Minibinder mutations against a Pseudomonadota C-type cytochrome

The target is a C-type cytochrome from Pseudomonadota.

Target sequence: MMPDCLKRLRGLVLAFAACNAYAIEPVKVTLEFQPDPDNGRYVFEICARCHLPEAWGDKEGNYPQLAGQHVNVLMKQLLDIRTGHRDNPTMLPFVQERTIGGYQNLVDVVAYISTLPMAPIHSQGPWPDPDSAEYRQGMRLYQAKCSGCHGASGEGVDAAHYPRLQGQHFSYMKRQALSVREGLRKVDPAMTAVLDALSDDELEKVLSYISYLPVPREDLAPSAEWRNPDFQ

Starting binder: MNYKIIVEFKGEEYESDVDEFVDIIEEFKDEGAEEFYNKLEEMIDEFEEKYEDEDLSDEEYEEKFEEAMIEFILIQMIEYSKLNKKKK

The predicted pose of the binder on its target:
């Protein structure tokens, strides 16, 4: 099979040789899993001990909301923690093969989480008033520093691995951002550069603004009293 | 097995399994894929060194190699996205 494909490739190689001057990586590899959310449900029992059965995390900021987060963002973050490209001492034991199993189980649990509705209520920052100077400064900082990657409403970009920020707990975002700036956590260098460019005051204002970004109603659970029926 | 590997090179797509993937990349190394091939060979060398003193059955060894290859491919997908993203 492969030799015949390579013979056809010879003609296409000539066509693309003139364009190769602009490509950094000419080989694109895609891994397409067949996700099994039913298996993911059982794997999720480990995660639910901290992120809770709804995957809403906690308002105190110890555990982030995972519900509504992009599948490829979650997969990349778990892979990065497992391989040491992202420091997360709290999560590291739970992504190891001996605890969660192979990569199929990571795919399955992320697929399961993607079926869960987002929290209608989350931790929010101290400046709710859109007419306040602090809110407006946070808004301007977000537009200048953050929206190019995370979108105008904090919706993120699945294919680019930019996290959804809308609906995430203010307390978690603040704890994580301060940890990154203090060198206690390693994350993507581009994100580190953005966080390092902000003063403590600017950081709190922008994170407060983010915490008031709207979440589409169709993505939310019906009420704050909704409970995951798979854990009843 | 609940996954498939798709290699795209110079406008052609190749569906493969883990074993075929190595062969596909090797076939391309002299056609512009040398840097990718070198990364793949480096991962394989690191894998072989990691398990050279382990007492694994053939089946256990193959399972660990499949997991290492999946990990390599997942990392390359992330790096491809970074390298080929348009600058702003």
């Amino acid at each position: 099979m492969m030799p015949d494909c390579l013979k056809r490739l010879r003609g296409l190689v000539l066509a693309f040789a003139a364009c190769n001057a602009y490509a950094i990586e000419p080989v694109k590899v895609t891994l397409e899993f067949q996700p099994d959310p039913d298996n993911g449900r059982y794997v999720f029992e480990i995660c639910a001990r901290c992120h809770l059965p709804e995957a809403w995390g906690d308002k105190e900021g110890n555990y982030p909301q995972l519900a509504g987060q992009h599948v490829n963002v979650l997969m990349k973050q778990l892979l990065d923690i497992r391989t040491g490209h992202r420091d997360n001492p709290t999560m590291l034991p739970f992504v190891q093969e001996r605890t969660i199993g192979g990569y199929q189980n990571l795919v399955d649990v992320v697929a399961y989480i993607s079926t869960l509705p987002m929290a209608p209520i989350h931790s929010q920052g101290p400046w709710p008033d859109p007419d306040s100077a602090e809110y407006r400064q946070g808004m301007r900082l977000y537009q200048a520093k953050c929206s190019g990657c995370h979108g105008a409403s904090g919706e993120g970009v699945d294919a680019a691995h930019y996290p959804r920020l809308q609906g995430q707990h203010f307390s978690y975002m603040k704890r994580q951002a301060l940890s990154v700036r203090e060198g206690l956590r390693k994350v993507d260098p581009a994100m580190t550069a953005v966080l390092d460019a902000l003063s403590d005051d600017e950081l709190e204002k922008v994170l407060s603004y983010i915490s008031y970004l709207p979440v589409p109603r169709e993505d939310l659970a019906p009420s704050a009293e909704w409970r995951n029926p798979d854990f009843q | 097995m609940n996954y498939k590997i798709i290699v795209e090179f110079k406008g052609e797509e190749y569906e493969s399994d883990v074993d075929e993937f190595v062969d596909i990349i090797e076939e391309f190394k002299d056609e512009g894929a040398e840097e990718f091939y070198n990364k793949l060979e480096e991962m394989i060398d690191e894998f072989e060194e990691k398990y050279e003193d382990e007492d694994l059955s053939d089946e256990e060894y193959e399972e660990k190699f499949e997991e290492a290859m999946i990990e390599f491919i997942l990392i390359q997908m992330i790096e491809y996205s970074k390298l080929n993203k348009k600058k702003k």

All structures here are computed, and every outcome is a prediction from the modelled interface rather than a measurement.

Round 1. What p.Ser81Arg does to predicted binding is leave it about as is. Ser81, in the binder's third helix, has no steady target contact. Arginine reaches the target, hydrogen-bonding to the Ala159 backbone and to His161, but binder Ile73 loses contact with target Leu31. With no net gain, the parent sequence (the best design so far) stays.

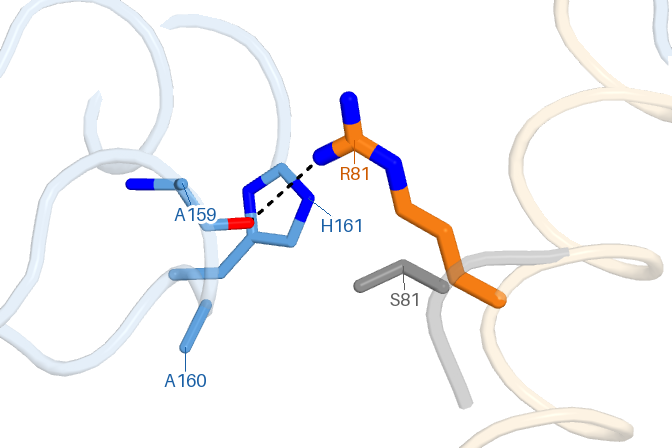
Close-up of p.Ser81Arg with target Ala159, Ala160 and His161, showing the old side chain in gray, the new one in orange and target residues in blue. The close-ups each come from a single predicted structure, whose polar contacts are dashed; a bond that most other predictions lack is treated as absent in the text.

Round 2. If p.Ser81Gly is introduced, the predicted verdict for binding is severe impairment. The complex can no longer be modelled with confidence, although the serine has no lasting contact to lose. Glycine's flexibility may destabilize the helix, and the mutation is dropped.

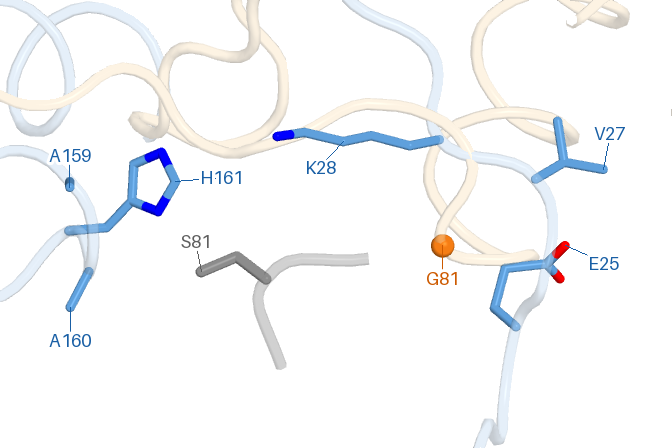
p.Ser81Gly, overlaid on the parent's pose, with target Glu25, Val27, Lys28 and Ala159 to His161.

Round 3. The conservative mutation p.Ser81Thr in the binder leaves predicted binding essentially unchanged. Threonine's extra methyl group may be what lets it rest against target His161. Elsewhere, binder Glu8 gains a salt bridge to target Lys28, while binder Lys39 loses one to target Glu25. The parent keeps its serine.

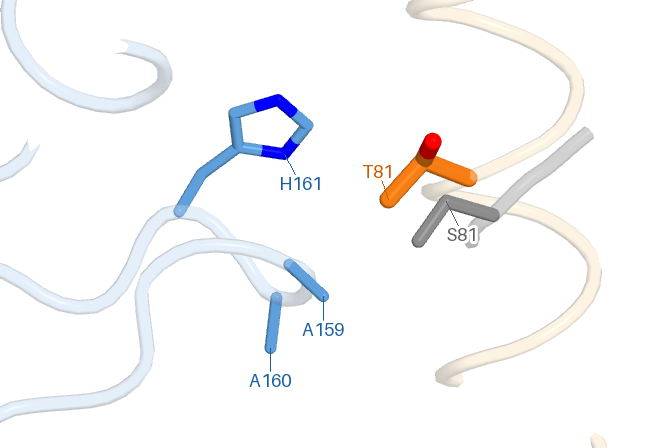
p.Ser81Thr with target Ala159, Ala160 and His161.

Round 4. Under p.Ile24Trp, modelled binding is largely unaffected. Neither isoleucine nor tryptophan at this first-helix position stays in touch with the target, so the added bulk appears to have nothing to grip. Target Val29 gains a contact with binder Met77 and loses one with binder Phe36. The mutation is not kept.

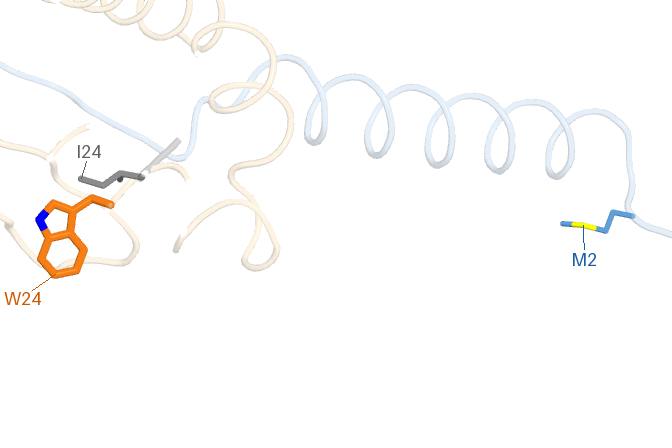
p.Ile24Trp with target Met2.

Round 5. The combination p.Glu12Met + p.Ile24Val + p.Ile70Gly leaves the binder's predicted hold looser than the parent's. No reliable pose emerges. In the parent, Glu12 on the second strand touches target Leu9, Ile24 makes no steady contact, and Ile70 on the third helix lies against target Leu31 and Tyr103. Replacing that hydrophobic side chain with glycine is a plausible cause, but the three mutations cannot be judged separately. None is kept.

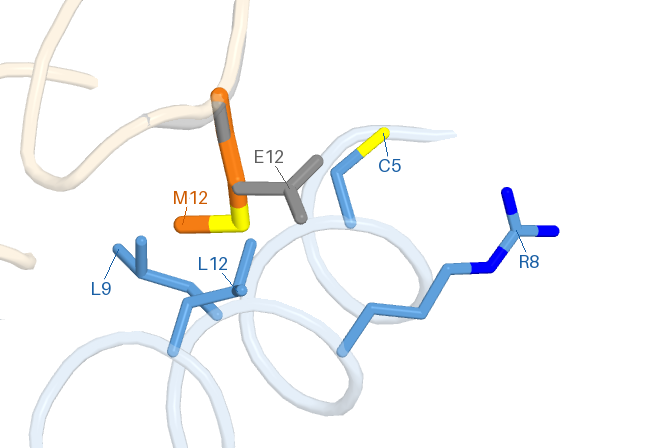
p.Glu12Met, overlaid on the parent's pose, with target Cys5, Arg8, Leu9 and Leu12.

Round 6. What p.Phe36Met does to computed binding is very little. Phe36, on the second helix, covers target Val27 and Val29, whereas methionine reaches only Val27. Contacts with target Glu25 also lapse, and binder Tyr80 picks up target Pro26. A flexible hydrophobic side chain seems an adequate substitute for the ring, but the parent stays.

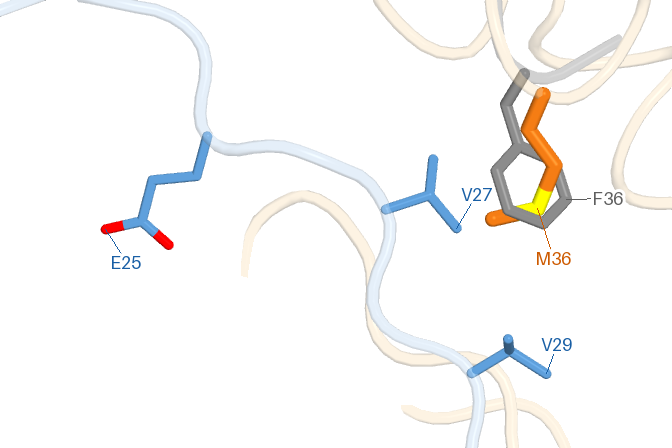
p.Phe36Met with target Glu25, Val27 and Val29.

Round 7. If p.Asp23Val is introduced, the expected result is a large impairment of binding. The binder's placement becomes uncertain. Asp23, on the first helix, has no steady target contact, so the contacts do not explain the loss. Valine's modest helix propensity could play a part, and the aspartate is retained.

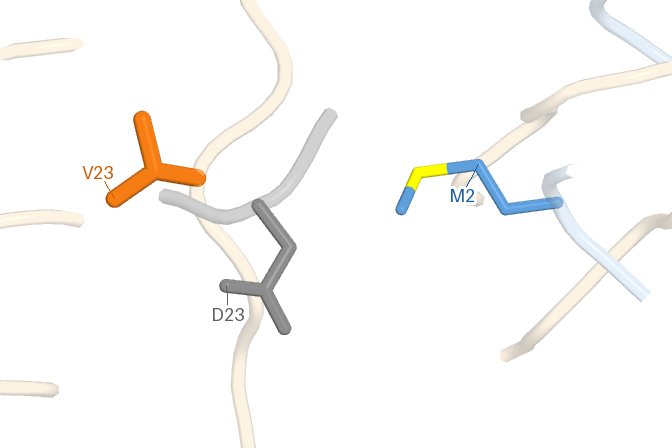
p.Asp23Val, overlaid on the parent's pose, with target Met2.

Round 8. The triple mutation p.Phe9Pro + p.Glu71Ala + p.Tyr80Arg in the binder greatly weakens predicted binding. The model finds no dependable arrangement. In the parent, Phe9 on the first strand sits against target Pro26 and Val27. On the third helix, Glu71 hydrogen-bonds to target Tyr103, and Tyr80 lies over target Glu25, Val27 and Lys28. Two aromatic rings and a hydrogen-bonding group go at once, and proline may distort the strand, so no single mutation can be blamed. All are discarded.

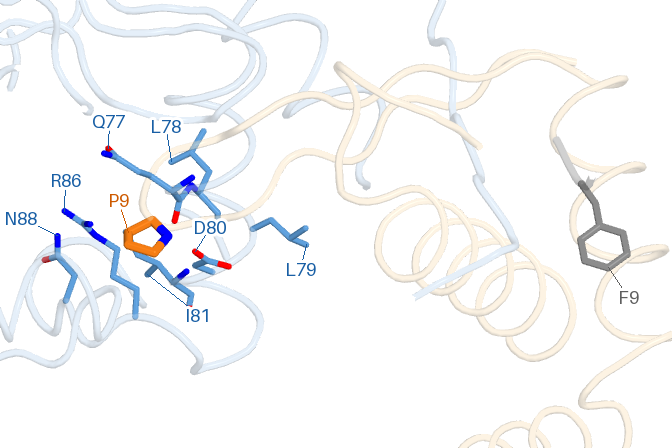
p.Phe9Pro, overlaid on the parent's pose, with target Gln77 to Ile81, Arg86 and Asn88.

Round 9. Under p.Lys82Glu, predicted binding is much better. Lys82, late in the third helix, has no steady contact, and the glutamate lands near target Asp188, a like charge that cannot explain the gain. The benefit may be indirect: binder Ser81 and Lys85 now hydrogen-bond to the backbone of target Ala159 and Ala160, respectively. The helix end may be seated better, despite lost contacts with target Glu25, Val27 and Leu79. This variant becomes the parent sequence.

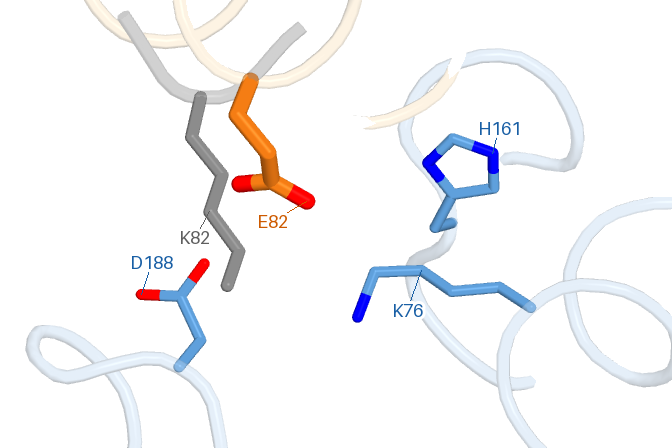
p.Lys82Glu with target Lys76, His161 and Asp188.

Round 10. Compared with the new parent, p.Glu67Asp leaves the modelled hold on the target looser. Glu67, on the third helix, touches target Gly102 and hydrogen-bonds to the backbone of target Tyr103. Aspartate, one methylene shorter, loses both contacts yet remains near the like charge of target Glu97. Reach appears to matter here, and glutamate stays.

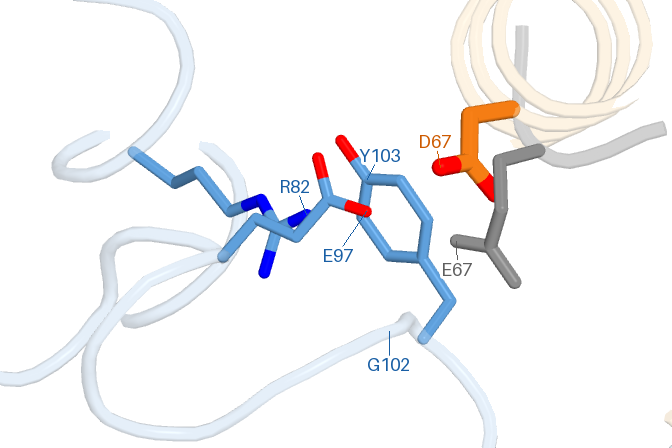
p.Glu67Asp with target Arg82, Glu97, Gly102 and Tyr103.

Round 11. What p.Ile78Tyr + p.Tyr80Asp + p.Ser81Val does to predicted binding is strengthen it. All three lie on the third helix. Ile78 touches only target Lys76, while tyrosine fits against target Asn72, Lys76, Leu79 and His161 and hydrogen-bonds to Asn72. Valine trades serine's hydrogen bond to target Ala159 for packing against Ala160 and His161. Asp80 loses the tyrosine's contact with target Lys28. Binder Ile75 also reaches target Leu79, and binder Glu82 hydrogen-bonds to target His161. Broader packing probably accounts for the gain, and the three mutations enter the parent together.

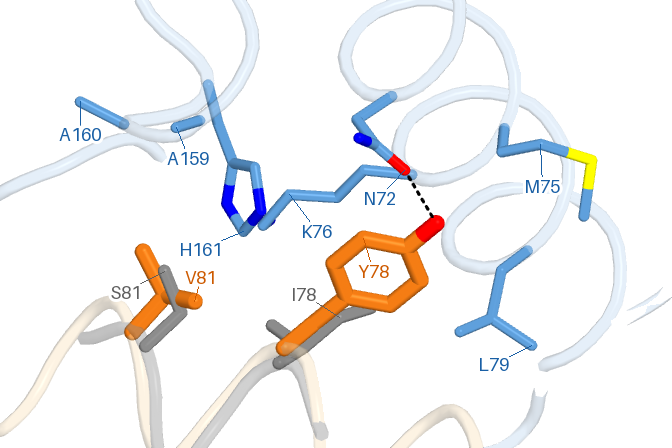
p.Ile78Tyr and p.Ser81Val with target Asn72, Met75, Lys76, Leu79 and Ala159 to His161.

Round 12. If p.Asp80Tyr is introduced, the computed verdict for binding is improvement. Aspartate has no steady partner, whereas the restored ring lies on target Val27 and Lys28. Binder Leu74 and Met77 also gain contacts with target Phe33 and Val29, respectively. The previous round's gain therefore seems to come from Tyr78, Val81 or both, in spite of Asp80. The reversion is carried forward.

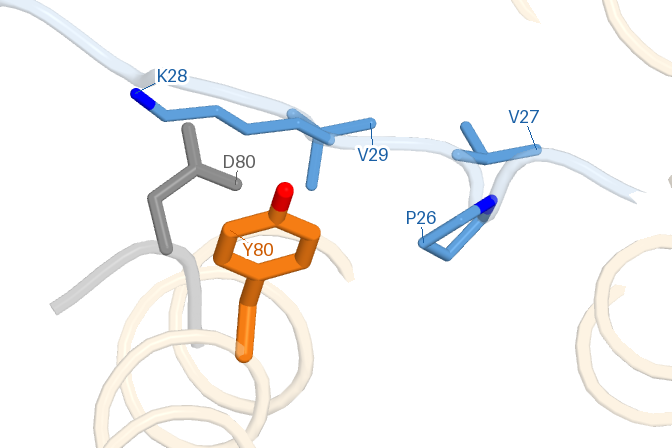
p.Asp80Tyr with target Pro26, Val27, Lys28 and Val29.

Round 13. The loop mutation p.Glu31Ala in the binder leaves predicted binding about as is. Neither side chain engages the target steadily, so this charge appears dispensable. The parent is unchanged.

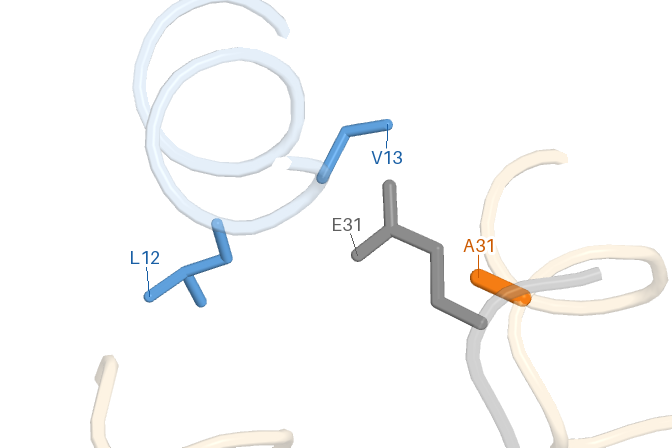
p.Glu31Ala with target Leu12 and Val13.

Round 14. Under p.Met77Gln, expected binding is much the same. Met77, on the third helix, lies along target Val29, Thr30 and Leu31. Glutamine keeps the first two contacts and hydrogen-bonds to the Leu31 backbone, which may offset its lower hydrophobicity. Binder Lys85 gains a salt bridge to target Asp188, while binder Tyr78 loses target Leu79. Methionine stays.

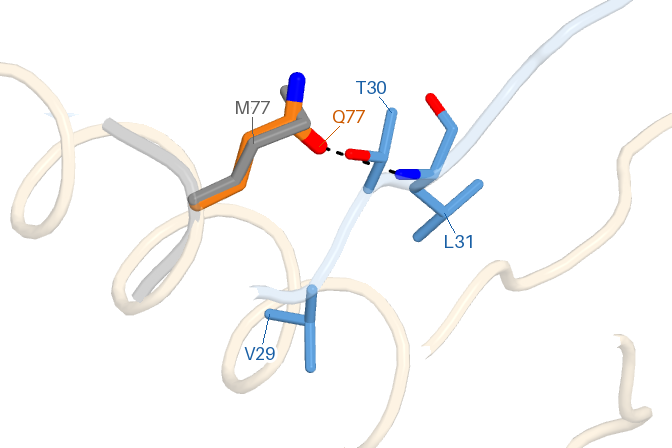
p.Met77Gln with target Val29, Thr30 and Leu31.

Round 15. The mutation p.Ile6Thr leaves the predicted hold about where it is in the parent. Position 6, on the first strand, pairs with target Thr30 through backbone hydrogen bonding, and threonine preserves this. Both side chains are beta-branched and suit a strand, which may explain the tolerance. The mutation is not adopted.

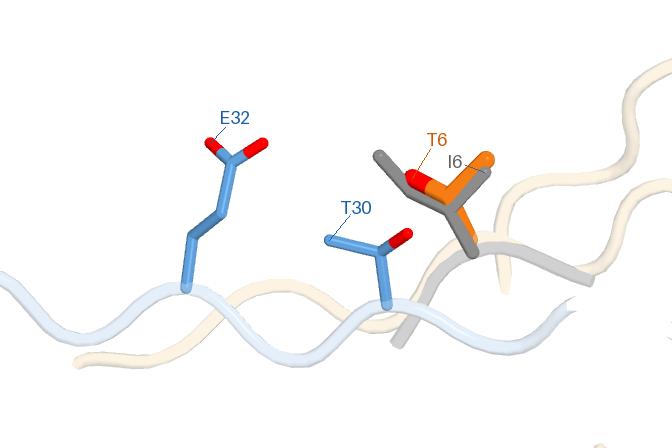
p.Ile6Thr with target Thr30 and Glu32.

The best design overall is the one from round 12, carrying p.Ile78Tyr + p.Ser81Val + p.Lys82Glu. Its interface is modelled with confidence, and its predicted binding is far better than the starting binder's.

Final sequence: MNYKIIVEFKGEEYESDVDEFVDIIEEFKDEGAEEFYNKLEEMIDEFEEKYEDEDLSDEEYEEKFEEAMIEFILIQMYEYVELNKKKK

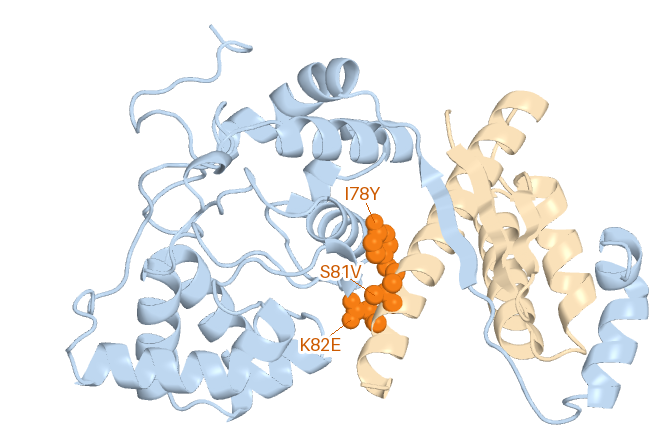
The final complex, with the target in pale blue, the binder in pale orange and side chains that differ from the start as orange spheres.

The predictions favor a binder that pairs with the target's strand and lays a helix alongside it. Binder positions 2, 4, 6 and 8 make backbone hydrogen bonds to target Gln34, Glu32, Thr30 and Lys28. Hydrophobic side chains at binder positions 3, 9, 21, 36, 70, 73 and 74 cover target Val27, Val29, Leu31, Phe33 and Tyr103. Threonine is tolerated at binder position 6, methionine at 36 and glutamine at 77.

Along the third helix, the models favor glutamate's reach at 67 and an aromatic ring at 80, and the best design keeps Glu71 bonded to target Tyr103. Glutamate is strongly preferred to lysine at 82, perhaps because it helps seat the helix end near target Ala159 to His161. Binder Tyr78 and Val81 are favored as a pair, extending the packing to target Asn72, Leu79, Ala160 and His161.

The predictions argue against glycine at binder position 81, aspartate at 67 or 80, and valine at 23. Removing the contacts of binder Phe9, Ile70 or Glu71 also looks risky, although those positions are only changed in combinations.